The target is a bacterial isochorismatase-like domain-containing protein.

Target sequence: MKVLVVDIQKGITNESLYNYREFMNNTSAIVSKARQNGVEVIYIQHDDGPGTGFSVGDNDFEIADYIAPYPSEKIFIKNKNSCFSNSDFINYVKDEDILIIIGLQTNFCIDATVRSAFERGYRVFVPNNANSTFDNDYMDRETTYRYYNEMMWQGRYAECISIEDTLKLIEQ

Starting nanobody, numbered sequentially along the chain: QVQLVETGGGLVQPGGSLRLSCTASGFTVSDYGMTWYRQAPGKQRELVAVIYKMEGARNYTDSVRGRFTISRDNTKNMVYLQMNSLKPEDTAVYYCNVKDTDSWGQGTQVTVSS

Modelled complex:
Amino acid sequence: MKVLVVDIQKGITNESLYNYREFMNNTSAIVSKARQNGVEVIYIQHDDGPGTGFSVGDNDFEIADYIAPYPSEKIFIKNKNSCFSNSDFINYVKDEDILIIIGLQTNFCIDATVRSAFERGYRVFVPNNANSTFDNDYMDRETTYRYYNEMMWQGRYAECISIEDTLKLIEQ
Amino acid sequence: QVQLVETGGGLVQPGGSLRLSCTASGFTVSDYGMTWYRQAPGKQRELVAVIYKMEGARNYTDSVRGRFTISRDNTKNMVYLQMNSLKPEDTAVYYCNVKDTDSWGQGTQVTVSS
């Protein structure tokens, strides 16, 4: 079992996110519990490319301080929505059966990664309020969050579970 | 040649709304992070809003969050700032820019006054 921390980067981790404080608390709690129980935490960073202000070397690209990786924790970089667009990441997790997916954004990189993981045969867990998003041109952030977590993913691509049940799962 | 032209400023009453436009030429706005800054008289330029290339992710300074919305229209190569519930402290010259660059245009004046 592994915990995937997807795209929790300084430039996009802010109070405009749906349920920002609970999101920070829940993601922090999951990472802390995983570390205490020998469950590996794997980080993924999105890179928009040089000159964009969201690339290697830019402050906004850096993983948010509140959830910073330990020096020993693995980091992968991607430039597409799904984490499974990175062949090194694919190879790194190929022998795993359970993935717990947290991070940003619900309707973009999280959705792409959840669906890809399911189709590859992983048992996918999506903890409550451990993914988030912004308002977009079609839906507000709350409606977007609920559409994916309560309708699109649950029972279809993932087990969408409470923070309490997530922490119990990690302890097993 | 990179050019950014801001329009849509004006005089508005407190509680009113304005929409600022930024017309870009010489580059494609969807390939970059784009920003709005403002500068009140006698003050430094301050960041107001940013829209990233990454998934249209957005951020705002605390004083405008919930009132202002940054957006872009990639078909017109334009960036917008929708400003609602305007306050006297929003009075400033507003500039758009490519994120983390130092190339500034003339800006557009916004004045919020009863």
């Amino acid at each position: 079992m592994k915990v995937l921390v997807v795209d929790i980067q300084k430039g996009i981790t802010n109070e405009s996110l749906y349920n920002y404080r609970e999101f920070m608390n829940n993601t922090s709690a999951i990472v802390s519990k995983a570390r205490q129980n020998g469950v590996e935490v794997i980080y993924i960073q999105h890179d928009d490319g040089p000159g964009t202000g969201f690339s290697v070397g830019d402050n906004d690209f850096e993983i948010a301080d509140y959830i910073a990786p330990y020096p020993s924790e693995k980091i992968f970089i991607k430039n597409k929505n799904s984490c499974f667009s990175n062949s090194d990441f694919i190879n790194y997790v190929k022998d795993e059966d359970i993935l717990i997916i947290i991070g940003l954004q619900t309707n973009f990189c999280i959705d792409a990664t959840v669906r890809s993981a399911f189709e590859r045969g992983y048992r996918v867990f999506v903890p409550n309020n451990a993914n988030s998003t912004f308002d977009n041109d079609y839906m507000d952030r709350e409606t977007t969050y609920r559409y994916y977590n309560e309708m699109m993913w649950q029972g279809r691509y993932a087990e969408c579970i409470s923070i309490e049940d997530t922490l119990k799962l990690i302890e097993q | 040649q990179v050019q950014l032209v801001e329009t849509g400023g004006g005089l508005v009453q407190p509680g009113g709304s304005l929409r600022l436009s930024c017309t870009a030429s010489g580059f494609t706005v969807s390939d970059y992070g784009m920003t709005w800054y403002r500068q009140a008289p006698g003050k430094q330029r301050e960041l107001v809003a940013v829209i990233y290339k990454m998934e249209g992710a957005r951020n705002y300074t605390d004083s405008v969050r919930g009132r202002f919305t940054i957006s872009r229209d990639n078909t017109k190569n334009m960036v917008y700032l929708q400003m609602n519930s305007l306050k006297p402290e929003d009075t400033a010259v507003y500039y758009c820019n490519v994120k983390d660059t130092d190339s500034w245009g003339q800006g557009t004046q916004v004045t919020v006054s009863s």

All structures and binding effects here are computed estimates, and none has been tested in the lab.

Round 1 applies p.Lys53Arg/p.Met54Asn/p.Asn59His to CDR2 of the starting nanobody, the initial baseline. Lys53 and the backbone of Met54 hydrogen-bond to target Asp48, the Met54 side chain lies against target Asp7, Ile12, His46 and Phe54, and Asn59 hydrogen-bonds to target Asn14. The set is predicted to diminish binding sharply, and no reliable complex emerges. Replacing a well-packed methionine with a short polar residue could be costly, but the three effects cannot be separated.

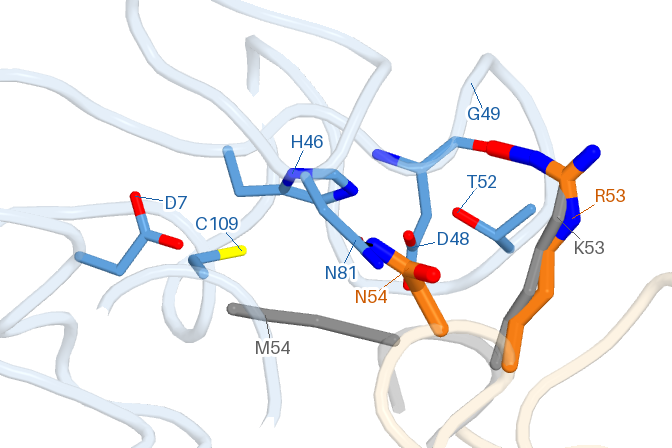
Changes p.Met54Asn/p.Lys53Arg near target Asp7, His46 and Asp48, with old side chains gray, new ones orange and target residues blue. These views use one predicted model apiece and draw its polar contacts as dashes; a bond that most other predictions lack is treated as absent in the text.

Round 2 tries p.Glu55Asp. This CDR2 glutamate rests on target Phe108 and hydrogen-bonds to the backbone of target Cys109. The change is computed to be highly unfavorable, leaving the nanobody without a convincing placement. Aspartate has the same charge on a shorter arm, so it may hold that charge where the target cannot accommodate it.

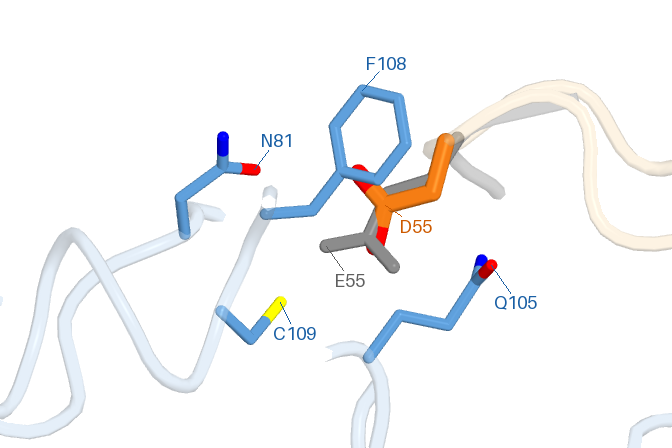
The p.Glu55Asp site with target Gln105, Phe108 and Cys109.

Round 3 combines p.Asp31Asn/p.Tyr32Phe/p.Ala57Ile. In CDR1, Asp31 grazes target Thr52 and Tyr32 grazes target Gly51 and Thr52, while Ala57 in CDR2 sits against target Ile12 and Phe134. Binding is predicted to diminish greatly, with no trustworthy docked structure. I suspect crowding by the branched isoleucine, since the CDR1 changes are conservative and peripheral, though this round does not isolate it.

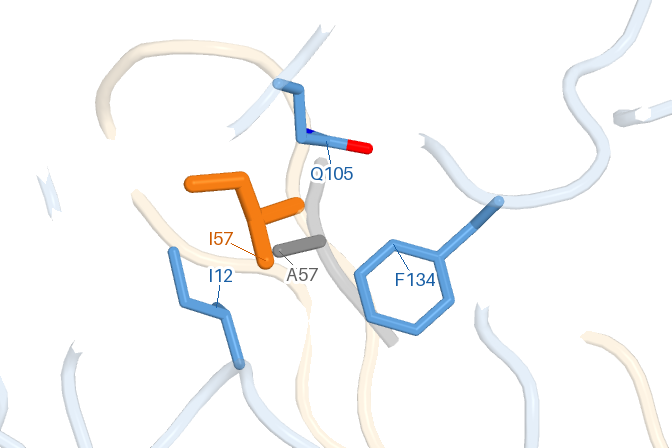
A view of p.Ala57Ile beside target Ile12 and Phe134.

Round 4 makes p.Lys99Asp in CDR3, where the lysine forms a salt bridge with target Asp60. The reversal is computed to be very unfavorable, and the binding mode becomes uncertain. It probably swaps an attraction for repulsion between two carboxylates.

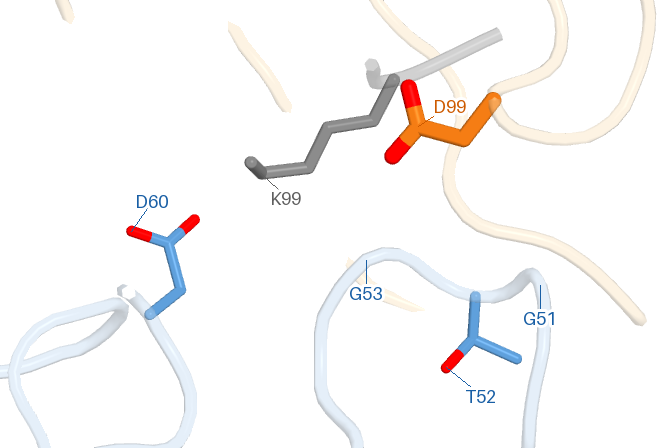
Target Gly53 and Asp60 around p.Lys99Asp.

Round 5 brings p.Gly33Arg/p.Lys99His/p.Asp100Gly. Gly33 in CDR1 only brushes target Thr52, Lys99 pairs with target Asp60, and Asp100 in CDR3 lies close to the like-charged target Asp58. Together they are predicted to diminish binding severely, and no dependable pose results. Histidine is shorter than lysine and mostly neutral, so it may not sustain the salt bridge, but the bulky arginine or flexible glycine could also contribute.

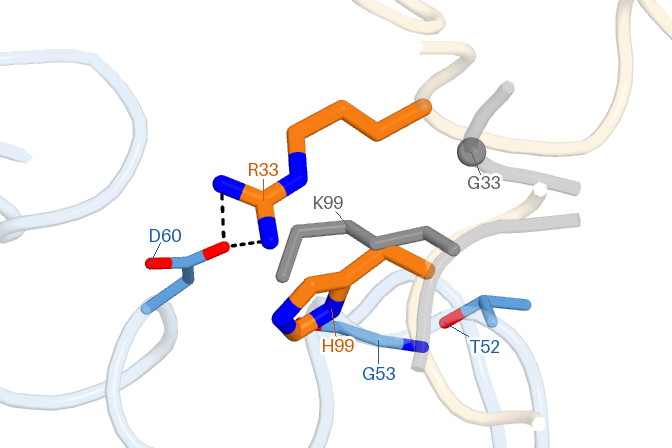
Changes p.Lys99His/p.Gly33Arg with target Thr52, Gly53 and Asp60.

Round 6 tests p.Ala57Leu, replacing the methyl group that meets target Ile12 and Phe134. The result is computed to be strongly unfavorable, with no credible complex. Although leucine suits hydrophobic neighbors chemically, there seems to be too little room for it. That also supports the suspicion about isoleucine in round 3.

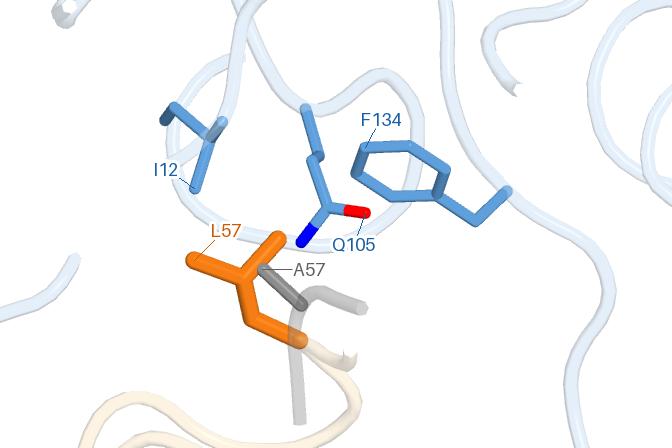
The p.Ala57Leu site among target Ile12, Gln105 and Phe134.

Round 7 is p.Glu55Asp/p.Arg58Ile/p.Asp100Leu. Glu55 contacts target Phe108 and Cys109, Arg58 in CDR2 makes a salt bridge to target Asp137, and Asp100 neighbors target Asp58. The combination is predicted to diminish binding heavily, and its placement is unresolved. Aspartate at binder position 55 does as much on its own, so little can be learned about the other two changes.

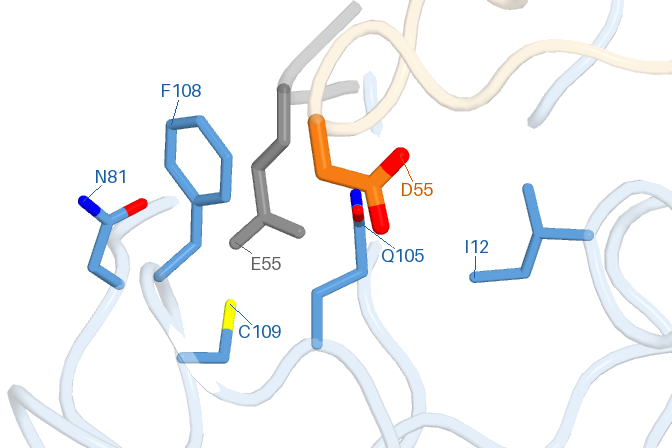
Change p.Glu55Asp near target Phe108 and Cys109, with the variant laid onto the baseline pose.

Round 8 uses p.Arg58Leu alone, replacing the binder's salt-bridge partner for target Asp137. This is predicted to boost binding, and it becomes the baseline. Leu58 packs against target Phe134 and its backbone hydrogen-bonds to target Asn14, while binder Lys99 gains contact with target Gly53. A salt bridge exposed to water often contributes little, so covering an aromatic surface and seating the backbone are plausibly worth more.

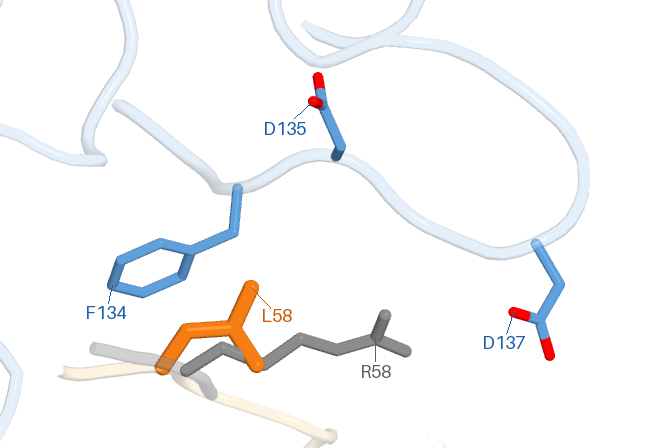
Target Phe134, Asp135 and Asp137 around p.Arg58Leu.

Round 9 introduces p.Lys99Gly, removing the side chain that lies on target Gly53 and pairs with target Asp60. It is computed to be markedly unfavorable, and the model finds no reliable fit. Glycine adds no opposing charge, which suggests that the lysine's own interactions matter, although a looser CDR3 may play a part.

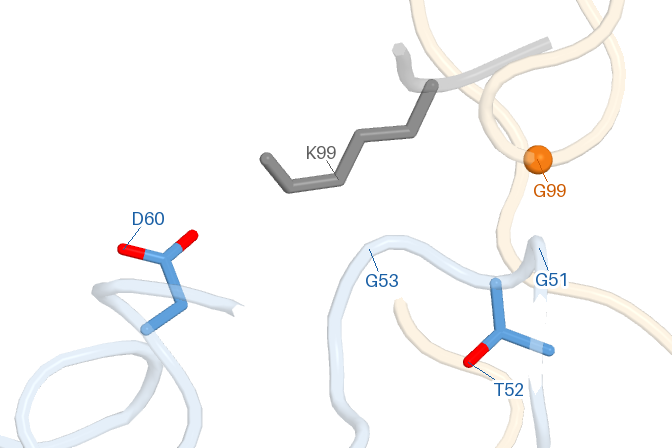
A view of p.Lys99Gly with target Gly53 and Asp60.

Round 10 joins p.Tyr52Arg/p.Ala57Leu/p.Asp100Ser. Tyr52 in CDR2 packs against target Gly11, Ile12, Phe54 and Asp60, hydrogen-bonding to Asp60 and the Gly11 backbone. Ala57 meets target Ile12 and Phe134, and Asp100 is near target Asp58. The prediction is for greatly diminished binding, without a well-defined complex. Leu57 could account for that by itself, so the cost of losing the tyrosine is unclear here.

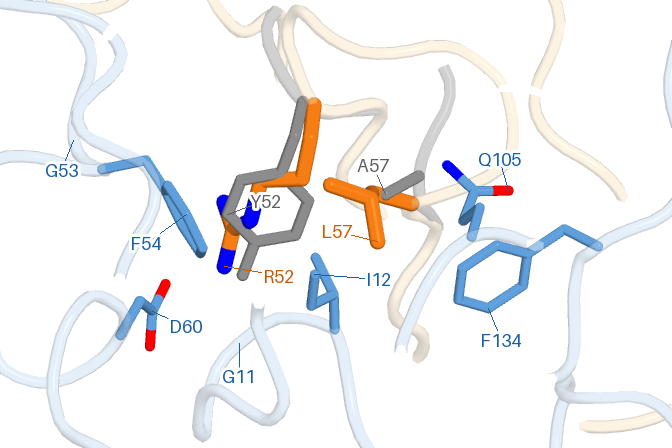
Changes p.Tyr52Arg/p.Ala57Leu near target Gly11, Ile12, Asp60 and Phe134, with the variant superposed on the baseline pose.

Round 11 tries p.Tyr32Phe/p.Gly33Ala/p.Asp100Ser. Tyr32 and Gly33 make glancing contact with target Gly51 and Thr52, respectively, and Asp100 sits by target Asp58. Binding is predicted to stay about the same, so the baseline stands. Phe32 packs on target Gly51 and Thr52, Ala33 forms a backbone-to-backbone hydrogen bond with target Thr52, and Ser100 bonds to the backbone of target Gly51.

Elsewhere, binder Glu55 loses a backbone hydrogen bond to target Gln105, Lys99 loses its packing on target Gly53, and binder Asp62 approaches the like-charged target Glu15. The gains and losses may simply cancel.

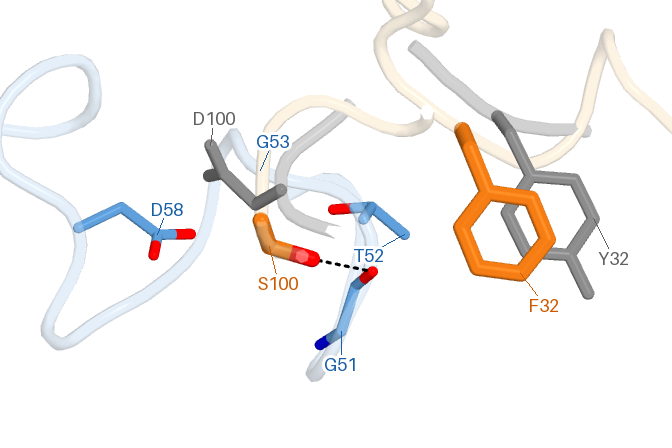
Changes p.Asp100Ser/p.Tyr32Phe with target Gly51, Thr52 and Asp58.

Round 12 applies p.Asp31Glu/p.Tyr32Thr/p.Leu58Phe. Asp31 and Tyr32 skim target Thr52 and Gly51, respectively, while Leu58 lies on target Phe134 and bonds through its backbone to target Asn14. The set is computed to be favorable, and all three changes enter the baseline. Glu31 still hardly reaches target Thr52, but Thr32 hydrogen-bonds to the backbone of target Gly51. Phe58 keeps the leucine's contacts and adds packing on target Ser16. The new hydrogen bond and the broader ring are both plausible contributors, and neither is tested alone.

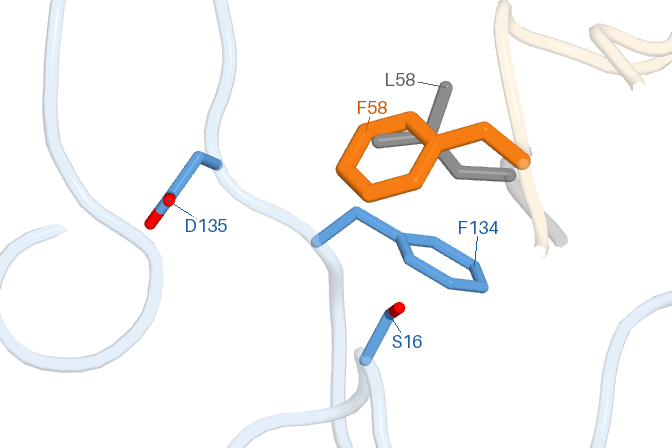
The p.Leu58Phe site with target Ser16, Phe134 and Asp135.

Round 13 makes p.Asn59Asp, at a binder residue that now simply packs against target Asn14. The change is predicted to diminish binding and is dropped. Asp59 retains that packing, so the contacts do not explain the result. One possibility is that an extra negative charge is unwelcome on this acidic face of the target.

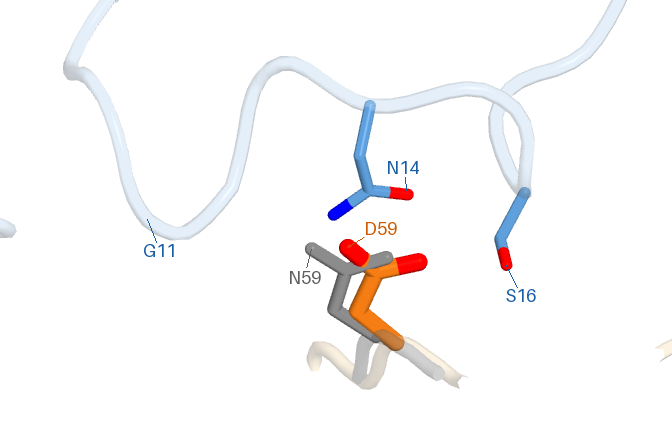
Target Gly11, Asn14 and Ser16 around p.Asn59Asp.

Round 14 tests p.Tyr52Glu. The tyrosine nestles among target Gly11, Ile12, Phe54 and Asp60 and hydrogen-bonds to the first and last of these. Its replacement is computed to be severely unfavorable, and no convincing complex forms. Glutamate likely gives up the ring's packing while bringing a negative charge close to target Asp60.

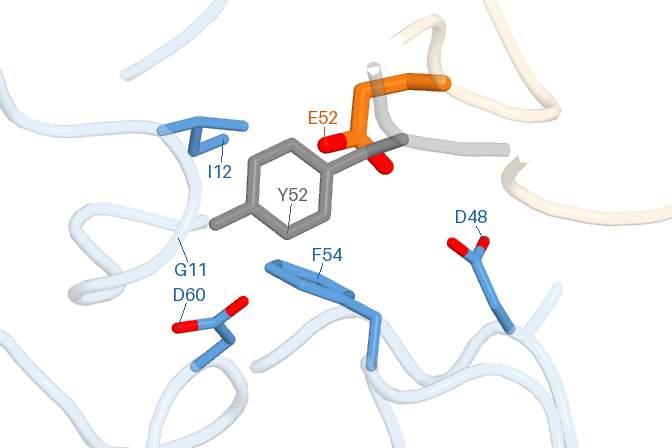
A view of p.Tyr52Glu among target Gly11, Ile12, Phe54 and Asp60.

Round 15 turns to p.Glu55Ala. In this baseline, Glu55 rests on target Phe108 and hydrogen-bonds to target Gln105 and the backbone of target Cys109. The change is computed to be essentially neutral and is not adopted. Ala55 keeps only the Phe108 contact, so the hydrogen bonds seem to offer little net benefit, perhaps just repaying the cost of taking a carboxylate out of water. The aspartate result in round 2 therefore looks more like a misplaced charge than a missing bond.

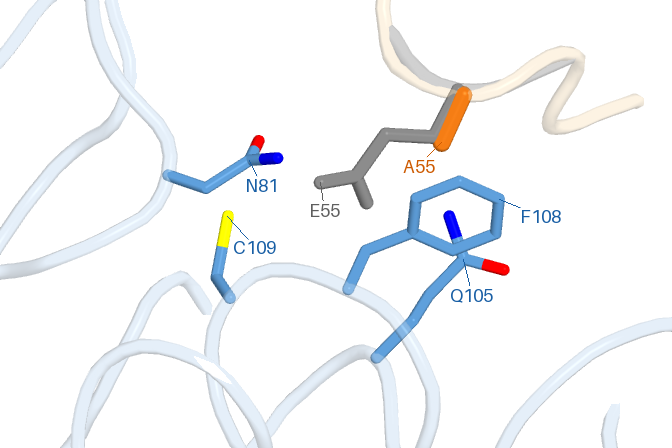
The p.Glu55Ala site with target Gln105, Phe108 and Cys109.

Round 16 combines p.Lys53Gly/p.Glu55Arg/p.Lys99Asn. Lys53 packs on target Asp48 and bonds to its backbone, Glu55 contacts target Gln105, Phe108 and Cys109, and Lys99 engages target Gly53 and Asp60. Binding is predicted to diminish drastically, with no dependable placement. Losing Lys99 may be enough, given rounds 4 and 9, so the other two changes cannot be judged individually.

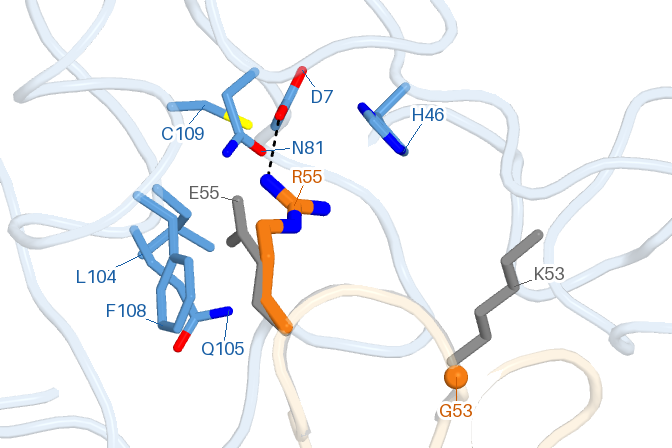
Changes p.Glu55Arg/p.Lys53Gly with target Asp7, His46, Gln105, Phe108 and Cys109.

Round 17 brings p.Phe58Trp/p.Asn59Ile/p.Asp100Pro. Phe58 packs on target Ser16 and Phe134 and bonds through its backbone to target Asn14. Asn59 also touches that asparagine, and Asp100 is near target Asp58. The set is computed to be highly unfavorable, so the baseline is kept.

The nanobody docks in a shifted position. Trp58 bonds to the backbone of target Gly11 and packs on target Asn14 and Phe134, the Ile59 backbone bonds to target Ser16, and Pro100 grazes target residues 51 to 53. Meanwhile, Thr32 loses its bond to target Gly51, Tyr52 loses its packing on target Asp60, and the contacts with target Asp48 rearrange. Glu55 also ends up near the like-charged target Asp7. The new contacts apparently fail to repay this disruption, which cannot be pinned on any one change.

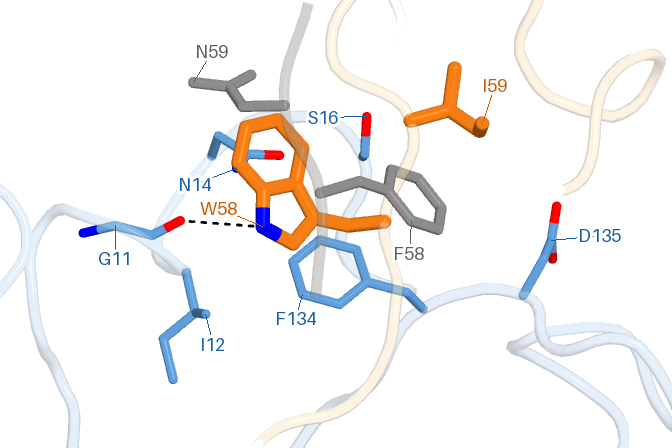
Changes p.Phe58Trp/p.Asn59Ile with target Gly11, Asn14, Ser16 and Phe134.

The best design overall is the round 12 baseline, which differs from the start by p.Asp31Glu/p.Tyr32Thr/p.Arg58Phe. Those changes are predicted to boost binding substantially, although the modeled interface is only moderately certain.

Final sequence: QVQLVETGGGLVQPGGSLRLSCTASGFTVSETGMTWYRQAPGKQRELVAVIYKMEGAFNYTDSVRGRFTISRDNTKNMVYLQMNSLKPEDTAVYYCNVKDTDSWGQGTQVTVSS

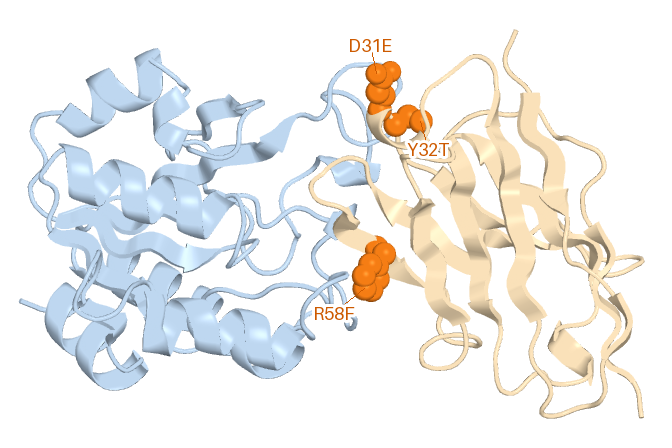
The whole final complex, with the target pale blue, the binder pale orange and the side chains that differ from the start as orange spheres.

For this target, the predictions favor an interface built on CDR2 and supported by Lys99 in CDR3, whose long, positive side chain reaches target Asp60. They favor keeping Tyr52, with its ring against target Ile12 and Phe54 and its hydrogen bonds to target Gly11 and Asp60. Binder position 57 does best small, while position 58 prefers a hydrophobic group on target Phe134, with phenylalanine in the best design. Lys53 and Met54 around target Asp48, and framework Arg65 against target Glu15 and Ser16, look worth keeping, though none is tested alone.

There is more latitude at binder position 55, which accepts glutamate or alanine, and at positions 31 to 33 and 100, where some modest changes are tolerated in combination and Thr32 adds a hydrogen bond to target Gly51. The predictions argue against extra bulk at binder position 57, against removing Lys99, and against aspartate at 55, 59 or 99 and glutamate at 52.